# Reading mutations in a nanobody designed against a lipocalin-like protein

The target, a lipocalin-like domain-containing protein from Exiguobacterium: MKGWQFNKGESGEKFPDEMAWALFCTVEPKRMDATLPFYYDESVFRFSNGSESFYFKVSPSYHEFEVNVKDERGELLYYQLLRTVGKVEVLEDRRDHGELLIVMSEDRDRTVTTIELTVRPRFRVLVKEHYV

The starting nanobody (VHH): QVQLQESGGGLVQAGGSLRLSCTTSGFTVSNYAVSWFRQAPGEEREFVGRIRRSDGRARYADSVKGRFTISRDNAKNTFYLQMNSLKTEDTAVYYCAAKDYTDLTSYWGQGTQVTVSS

Predicted complex (target, then binder):
């Protein structure tokens, strides 16, 4: 059965698919345009780990990822709008530990930035620059 | 009332070019995206490309990447699909659609036929 055309080997493997995101975030996305395949759409996930609340906006074909993290009082803990994401991997997806690896595209100085984003049990972020 | 109207379809030889237009009217907001789709008889609708009005960035399905380009003319409230190096498999009814990002309402044009002959 044909669905939307999608180059699975190149584009779709650089970001988690809709199911993987929904499992990781424990919520279904709010799709900006559900008539599109997930890869071409932009999607919002809003969820909590009981202590922090998370806003993820995922735009796979644009290579964009936006994250907003707030504490239980609604105060901003972390905000990032990433426009040059190389790939996103789910490192762990367990009830007691949920973690993403975000790998940015290589910049002009042959540097790659990685972001390890933990959402469970508590919010944690590690940002590292790597020479390649 | 928001309306979209496609135009510019027709018969063209393989290897040729054609430009489709999608004229929008009735929008009161600037935060939306315009997508192009196509559908051949007996087939499911296929995504062709999308442009976000807010930043003008476009993305394309792999089947048309490098051959098709989406652009806009804000003064005319018109979006264009420039189709180059056309192939017989590009034959379809082409639709433009707009998605209002503030309330997620979708608007569709009625379609324009593109026929690519060998």
């Amino acid at each position: 059965m044909k669905g939307w055309q999608f180059n699975k080997g190149e584009s779709g493997e650089k970001f988690p698919d809709e199911m993987a995101w929904a499992l990781f975030c424990t919520v279904e996305p709010k799709r900006m345009d559900a008539t599109l395949p997930f890869y071409y759409d932009e999607s919002v996930f809003r969820f909590s780990n009981g202590s922090e609340s998370f806003y993820f906006k995922v735009s796979p074909s644009y290579h964009e990822f936006e994250v907003n993290v707030k504490d239980e009082r609604g105060e901003l803990l972390y905000y990032q709008l990433l426009r040059t994401v190389g790939k996103v991997e789910v490192l762990e997806d367990r009830r007691d530990h949920g973690e993403l690896l975000i790998v940015m595209s290589e910049d002009r100085d042959r540097t790659v930035t990685t972001i390890e984003l933990t959402v469970r049990p508590r919010f944690r972020v590690l940002v590292k620059e790597h020479y390649v | 009332q928001v309306q979209l109207q496609e135009s510019g379809g027709g018969l063209v030889q393989a290897g040729g070019s054609l430009r489709l237009s999608c004229t929008t009217s009735g929008f009161t907001v600037s935060n939306y995206a315009v997508s192009w789709f196509r559908q051949a008889p007996g087939e499911e609708r296929e995504f062709v490309g999308r442009i976000r009005r807010s930043d003008g960035r476009a993305r394309y399905a792999d089947s048309v990447k490098g051959r098709f380009t989406i652009s806009r003319d804000n003064a005319k409230n018109t979006f264009y699909l420039q189709m180059n190096s056309l192939k017989t498999e590009d034959t379809a009814v082409y639709y433009c659609a707009a998605k209002d990002y503030t309330d997620l309402t979708s608007y569709w044009g009625q379609g324009t036929q593109v026929t690519v002959s060998s």

The target site includes a loop from Arg31 to Pro37, helical residues Tyr40, Ser61 and Tyr62, and strand residues Ser59 and Glu64. Loops also supply Lys8, Gly9, Ser11, Asp41, Glu42 and Arg83.

All structures and binding effects here are computed, not measured. Numbering is sequential along each chain, without an antibody scheme. Each mutation is made in the binder's framework or its recognition loops (CDRs). Every mutant is built from and compared with the current lead, initially the starting design.

## 1. Position 57

Q: In CDR2, Arg57 forms a salt bridge with target Glu64, lies near target Arg83, and contacts target Tyr62 through packing and a backbone hydrogen bond. What does mutating arginine 57 to leucine do?

A: It is predicted to diminish binding, so the starting design stays. No reliable pose emerges, but leucine's shorter, uncharged side chain may suit this spot less well.

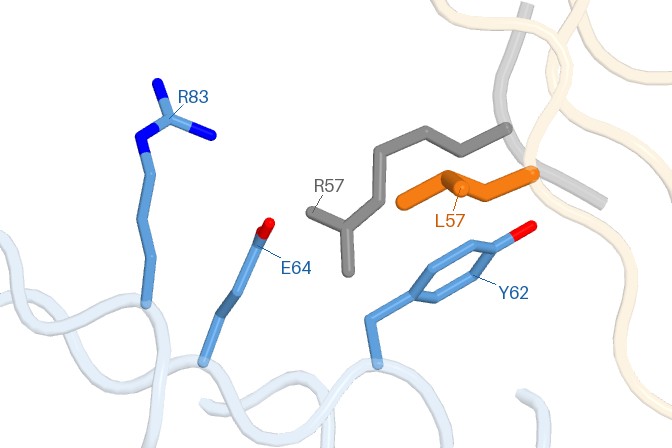
Arginine 57 to leucine, with the old side chain gray, the new one orange, and target Tyr62, Glu64 and Arg83 blue. Throughout, dashed lines are the polar contacts of just the one model drawn; the description keeps to bonds found in a majority of the models.

## 2. Position 50

Q: Binder Arg50 rests against target Leu36, hydrogen-bonds to the target's Tyr40 backbone and pairs with its Asp41. How does arginine 50 to asparagine fare?

A: The mutation is predicted to be harmless but brings no gain, and it is not kept. Asn50 only grazes target Leu36, Tyr40 and Tyr62, suggesting that the salt bridge is dispensable in this design.

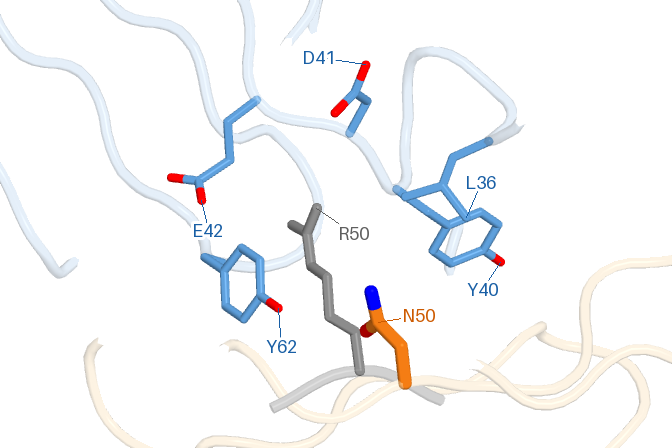
Arginine 50 to asparagine beside target Leu36, Tyr40, Asp41, Glu42 and Tyr62.

## 3. Position 52

Q: In CDR2, Arg52 forms salt bridges with target Glu42 and Glu64, leans on target Tyr62 and lies near target Arg83. What follows from arginine 52 to phenylalanine?

A: The mutant scores far below the current lead and is dropped. It cannot be placed confidently, plausibly because a neutral ring cannot pair with the two glutamates.

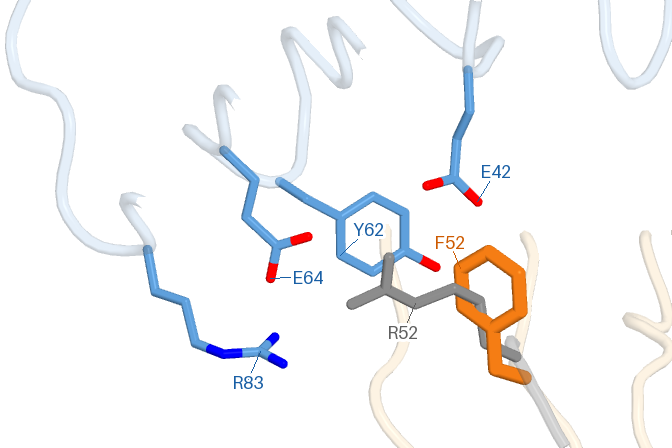
Arginine 52 to phenylalanine, overlaid on the earlier pose, with target Glu42, Tyr62, Glu64 and Arg83.

## 4. Positions 53, 99 and 101

Q: In CDR3, Lys99 touches target Asp33, while Tyr101 touches target Met32 and hydrogen-bonds to target Glu42. CDR2's Arg53 has no consistent contact. What comes of arginine 53 to tryptophan, lysine 99 to valine and tyrosine 101 to glutamine?

A: Together they are predicted to boost binding, and this mutant becomes the current lead. Val99 still touches target Asp33, while Trp53 and Gln101 have no stable partners. In the framework, Phe47 gains target Pro37, and Phe37 and Arg45 lose target Trp4. These contacts do not explain the gain, and no single mutation can be credited.

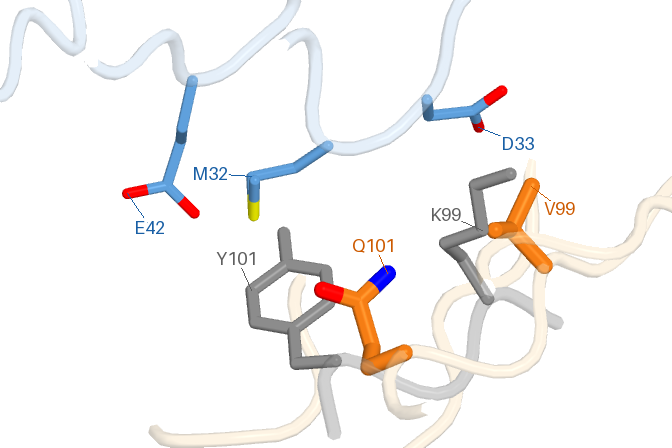
Lysine 99 to valine and tyrosine 101 to glutamine, with target Met32, Asp33 and Glu42.

## 5. Position 52

Q: Binder Arg52 still bridges target Glu42 and Glu64 and touches target Tyr62. How does arginine 52 to tryptophan compare?

A: It is predicted to be very harmful and is discarded. No dependable pose results. Like phenylalanine, tryptophan offers aromatic surface, which probably cannot replace the salt bridges.

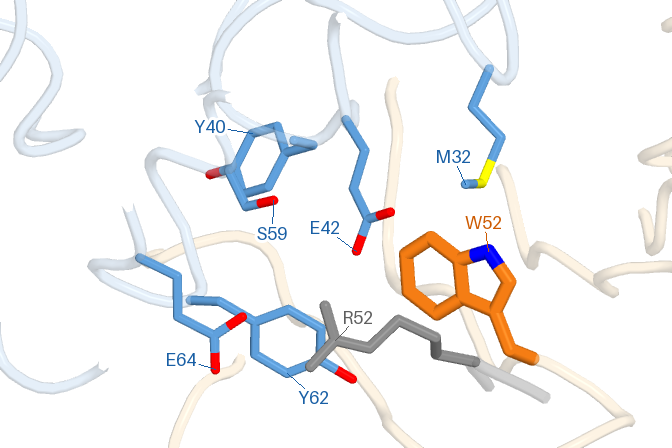
Arginine 52 to tryptophan among target Met32, Tyr40, Glu42, Ser59, Tyr62 and Glu64.

## 6. Position 29

Q: Val29 in CDR1 makes no lasting contact with the target. What is the effect of valine 29 to isoleucine?

A: This mutant scores above the current lead and replaces it. Ile29 has no lasting contact either, though binder Arg50 now meets target Tyr62. The effect may be indirect, perhaps through packing within the nanobody.

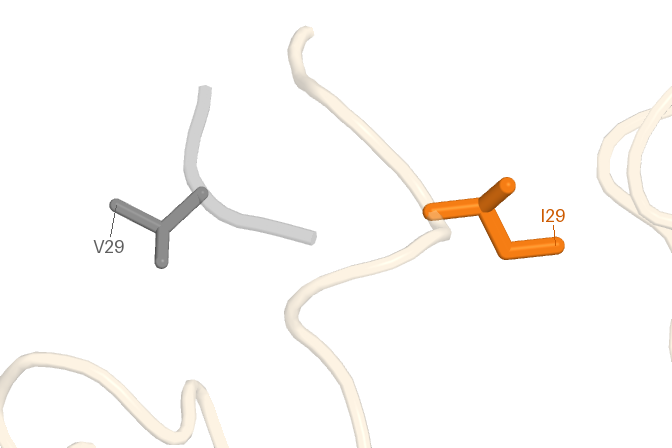
Valine 29 to isoleucine, with the unmutated binder overlaid on the mutant's pose and no target residue near enough to draw.

## 7. Positions 31, 99 and 104

Q: Binder Val99 and Leu104 touch target Asp33 and Met32 respectively, while CDR1's Asn31 has no regular partner. What happens with asparagine 31 to lysine, valine 99 to asparagine and leucine 104 to glycine?

A: The set is predicted to diminish binding and is not kept. Asn99 retains target Asp33, but Gly104 hardly reaches target Met32. The pose shifts: binder Ser106 gains a hydrogen bond to target Asp33, and binder Arg50 loses target Tyr40 and Tyr62. Reduced hydrophobic packing may contribute, though the mutations' effects cannot be separated.

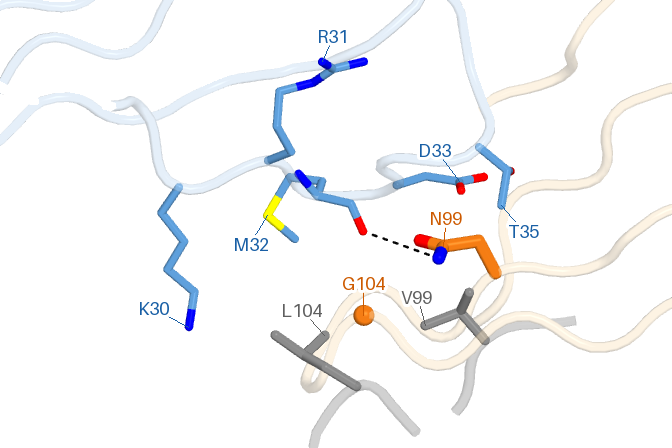
Valine 99 to asparagine and leucine 104 to glycine, with target Lys30, Arg31, Met32, Asp33 and Thr35.

## 8. Position 106

Q: Ser106 in CDR3 just brushes target Thr35. What does serine 106 to threonine do?

A: It scores below the current lead, which stays. Thr106 sits against target Thr35, but binder Arg50 loses target Tyr62. The added methyl group may buy one contact at the expense of another.

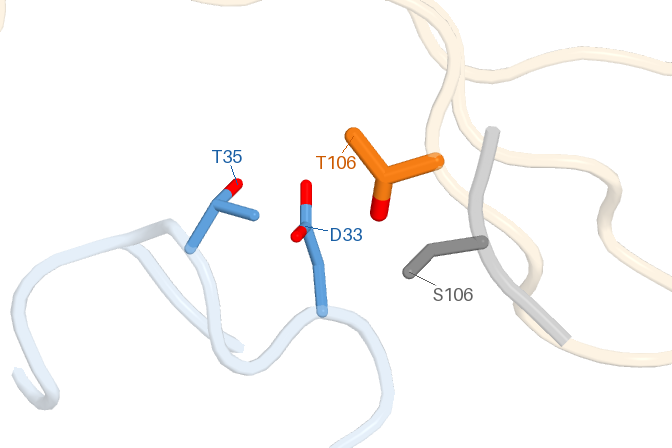
Serine 106 to threonine beside target Asp33 and Thr35.

## 9. Positions 99, 101 and 106

Q: Binder Val99 contacts target Asp33, while binder Gln101 and Ser106 skim target Met32 and Thr35. How do valine 99 to asparagine, glutamine 101 to tyrosine and serine 106 to glycine fare together?

A: They are predicted to diminish binding sharply and are dropped. Without a trustworthy pose, the cause is unclear. Asn99 also appears in mutant 7, but is not isolated in either.

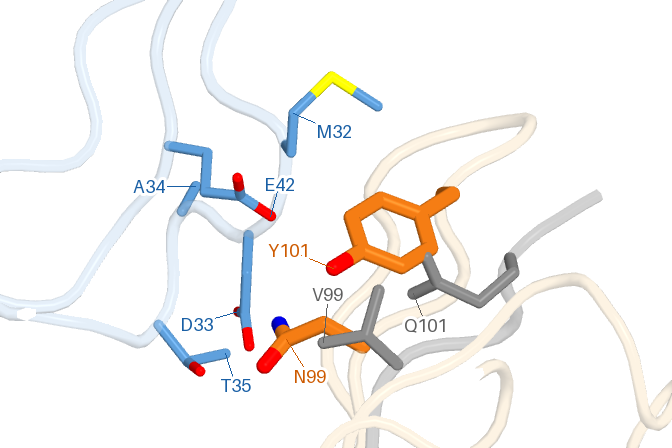
Valine 99 to asparagine and glutamine 101 to tyrosine, overlaid on the earlier pose, with target Met32 through Thr35 and Glu42.

## 10. Positions 57, 58 and 106

Q: Binder Arg57 lies against target Tyr62 and hydrogen-bonds to it through its own backbone. Binder Ala58 and Ser106 graze target Tyr62 and Thr35. What about arginine 57 to leucine, alanine 58 to isoleucine and serine 106 to leucine?

A: Scoring far below the current lead, this mutant is set aside. Its pose is uncertain. Leu57 alone is predicted to be harmful in mutant 1, so it probably contributes here.

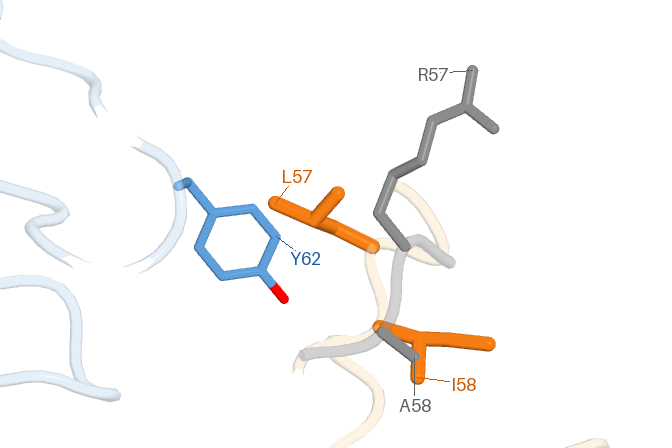
Arginine 57 to leucine and alanine 58 to isoleucine, overlaid on the earlier pose, with target Tyr62.

## 11. Position 99

Q: Val99 in CDR3 rests on target Asp33. What follows from valine 99 to tyrosine?

A: It is predicted to boost binding greatly, and the mutant becomes the current lead. Tyr99 spans target Met32, Asp33 and Ala34. Binder Gln101 now packs against target Met32, and binder Arg50 and Ser106 gain hydrogen bonds to target Tyr62 and Thr35 respectively. The broad ring likely covers loop surface beyond valine's reach and helps seat its neighbours.

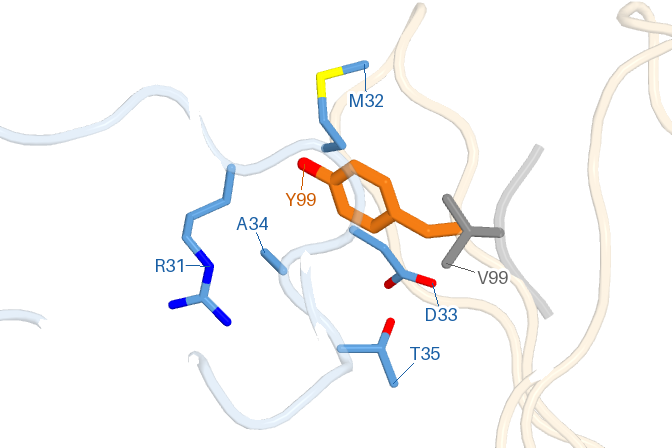
Valine 99 to tyrosine beside target Arg31 through Thr35.

## 12. Positions 35, 57 and 106

Q: CDR1's Ser35 grazes target Leu36, while binder Arg57 and Ser106 pack and hydrogen-bond with target Tyr62 and Thr35 respectively. What comes of serine 35 to methionine, arginine 57 to valine and serine 106 to leucine?

A: The combination is predicted to be very harmful and is not kept. No convincing pose is found. Leucine lacks serine's hydrogen-bonding hydroxyl, but any of the three mutations could be responsible.

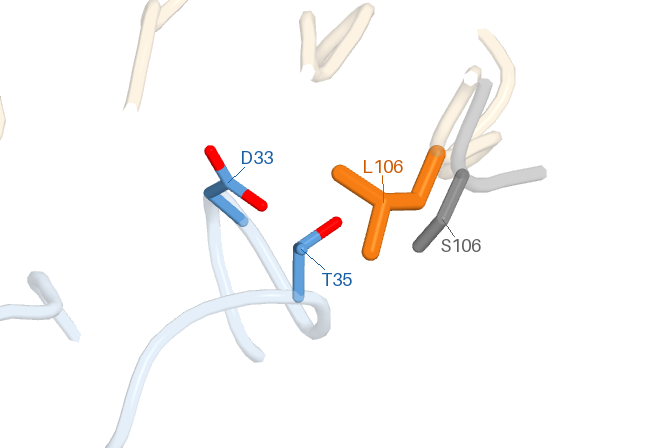
Serine 106 to leucine, overlaid on the earlier pose, with target Asp33 and Thr35.

## 13. Positions 52, 59 and 99

Q: Binder Arg52 pairs with target Glu42 and Glu64, binder Arg59 touches target Tyr40, Ser61 and Tyr62, and binder Tyr99 covers target Met32 through Ala34. What happens with arginine 52 to valine, arginine 59 to tyrosine and tyrosine 99 to proline?

A: The mutant scores far below the current lead and is discarded. It has no reliable pose. Lost salt bridges, lost ring packing and proline's backbone constraint are all plausible causes.

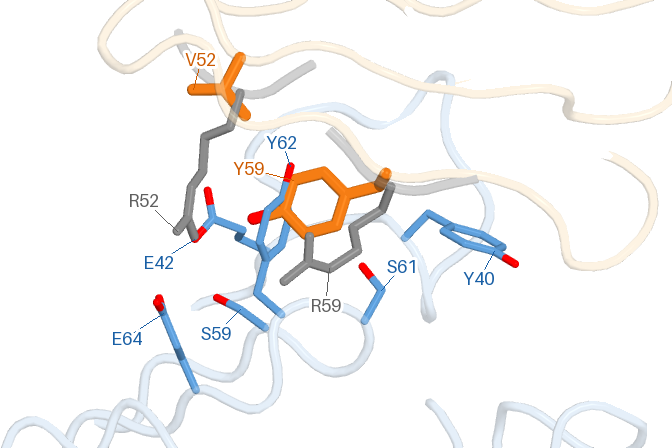
Arginine 59 to tyrosine and arginine 52 to valine, overlaid on the earlier pose, with target Tyr40, Glu42, Ser61, Tyr62 and Glu64.

## 14. Position 59

Q: CDR2's Arg59 lies against target Tyr40, Ser61 and Tyr62 and hydrogen-bonds to that serine's backbone. What does arginine 59 to tyrosine do alone?

A: It is predicted to diminish binding severely, so the current lead stands. Tyr59 touches the same residues plus target Tyr39, but lacks the hydrogen bond. The pose moves, costing binder Phe47 its contact with target Pro37 and binder Tyr60 its backbone bond to target Tyr40. The rigid ring may fit only by displacing the nanobody.

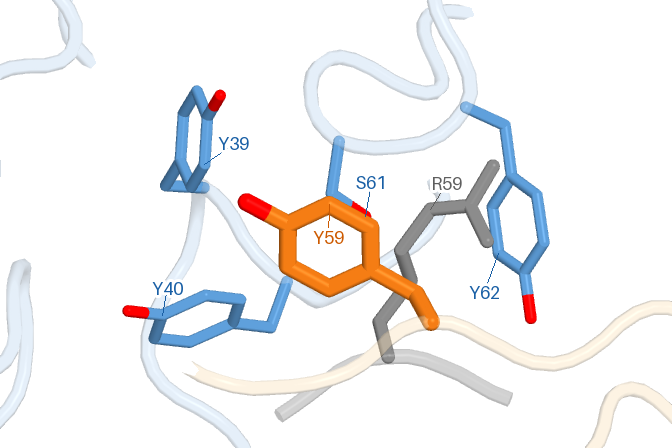
Arginine 59 to tyrosine with target Tyr39, Tyr40, Ser61 and Tyr62.

## 15. Position 35

Q: Ser35 in CDR1 makes only glancing contact with target Leu36. How does serine 35 to isoleucine fare?

A: The mutation is predicted to be very harmful and is dropped. The pose is unresolved, but there may be too little room for a bulky, branched side chain.

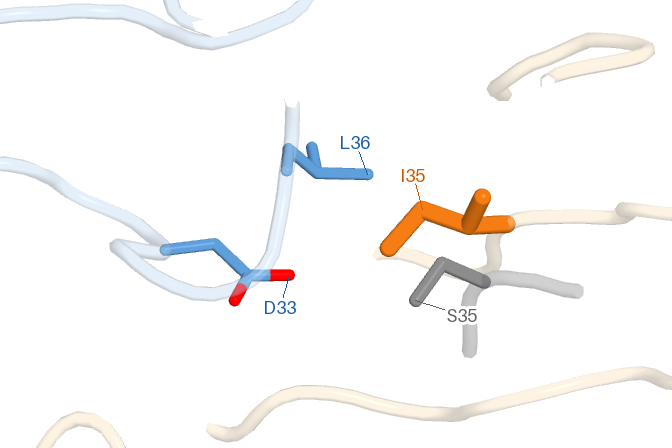
Serine 35 to isoleucine beside target Asp33 and Leu36.

## 16. Position 52

Q: Binder Arg52 links target Glu42 and Glu64 while resting on target Tyr62. What is the effect of arginine 52 to lysine?

A: This mutant scores far below the current lead and is not kept. It cannot be positioned with confidence. Since lysine is also positive, charge alone seems insufficient: arginine's longer reach and forked guanidinium group may be needed to engage both glutamates.

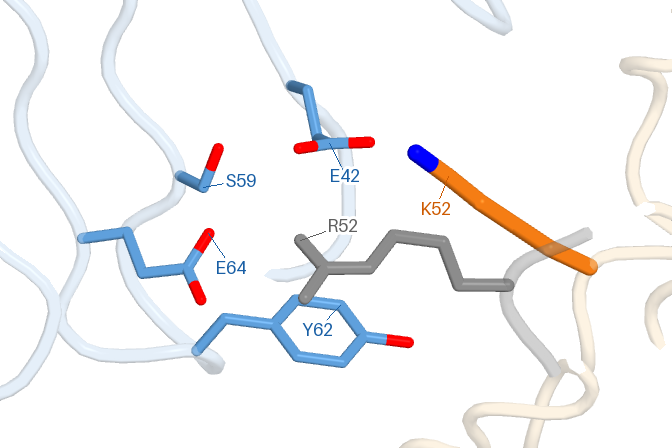
Arginine 52 to lysine, overlaid on the earlier pose, with target Glu42, Ser59, Tyr62 and Glu64.

## 17. Positions 99, 101 and 105

Q: In CDR3, Tyr99 covers target Met32 through Ala34, Gln101 touches that methionine and hydrogen-bonds to its backbone, and Thr105 has no consistent partner. What about tyrosine 99 to asparagine, glutamine 101 to tyrosine and threonine 105 to aspartate?

A: They are predicted to diminish binding greatly, leaving the current lead unchanged. No credible pose emerges. Given mutant 11, losing Tyr99 is a reasonable suspect, though its share is unknown.

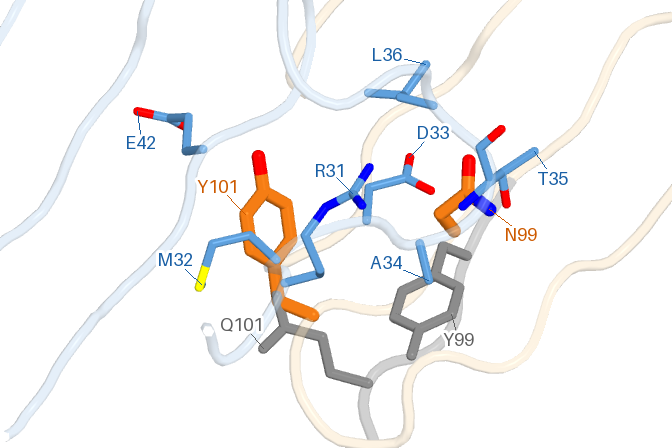
Glutamine 101 to tyrosine and tyrosine 99 to asparagine, overlaid on the earlier pose, with target Arg31 through Leu36 and Glu42.

## 18. Positions 50, 59 and 99

Q: Binder Arg50 contacts target Leu36, Tyr40 and Tyr62; binder Arg59 contacts target Tyr40, Ser61 and Tyr62; and binder Tyr99 covers target Met32 through Ala34. What follows from arginine 50 to isoleucine, arginine 59 to glutamine and tyrosine 99 to methionine?

A: The trio is predicted to be very harmful and is discarded. In a shifted pose, Ile50 keeps only target Leu36, Gln59 target Ser61 and Tyr62, and Met99 target Asp33. Thinner packing and the loss of both arginines' hydrogen bonds probably add up.

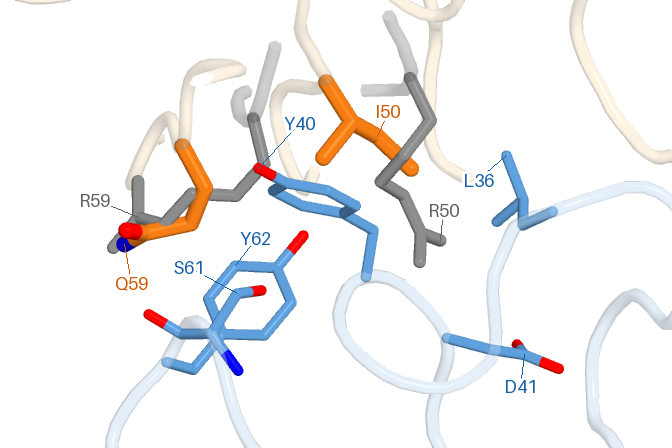
Arginine 50 to isoleucine and arginine 59 to glutamine, with target Leu36, Tyr40, Asp41, Ser61 and Tyr62.

## The overall lead and what the target favors

Mutant 11 ranks best and scores far above the start, with a confidently predicted interface. Relative to the start, it carries valine 29 to isoleucine, arginine 53 to tryptophan, lysine 99 to tyrosine and tyrosine 101 to glutamine.

Its sequence: QVQLQESGGGLVQAGGSLRLSCTTSGFTISNYAVSWFRQAPGEEREFVGRIRWSDGRARYADSVKGRFTISRDNAKNTFYLQMNSLKTEDTAVYYCAAYDQTDLTSYWGQGTQVTVSS

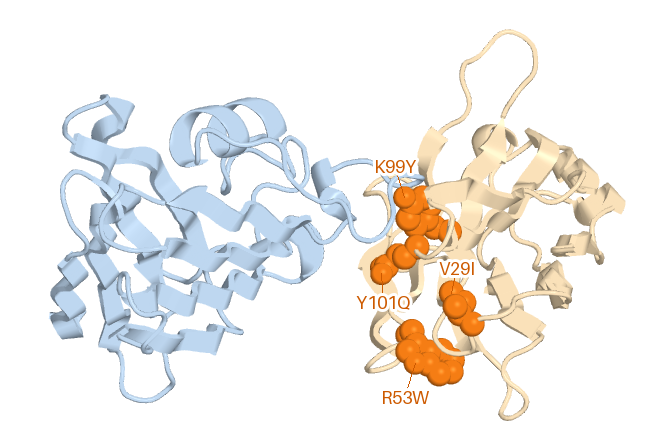
The whole final complex, with the target pale blue, the binder pale orange and side chains that differ from the start as orange spheres.

The predictions favor arginines in CDR2: Arg52 to bridge target Glu42 and Glu64, Arg59 to bond to the target's Ser61 backbone, and Arg57 to lie against target Tyr62. Binder Arg50 adds hydrogen bonds, although asparagine is tolerated there in the starting design.

Along the target's Met32 to Pro37 loop, they favor a broad tyrosine ring at binder position 99 and small serines at 35 and 106. Binder Gln101 meets target Met32, while framework aromatics Phe37, Phe47 and Trp108 together cover target Thr35 through Pro37. Away from the interface, isoleucine is preferred to valine at binder position 29.

The predictions argue against replacing binder Arg52, even with lysine, and against leucine at 57, tyrosine at 59, or added bulk at 35 and 106. They also caution against a new local contact that costs established ones elsewhere.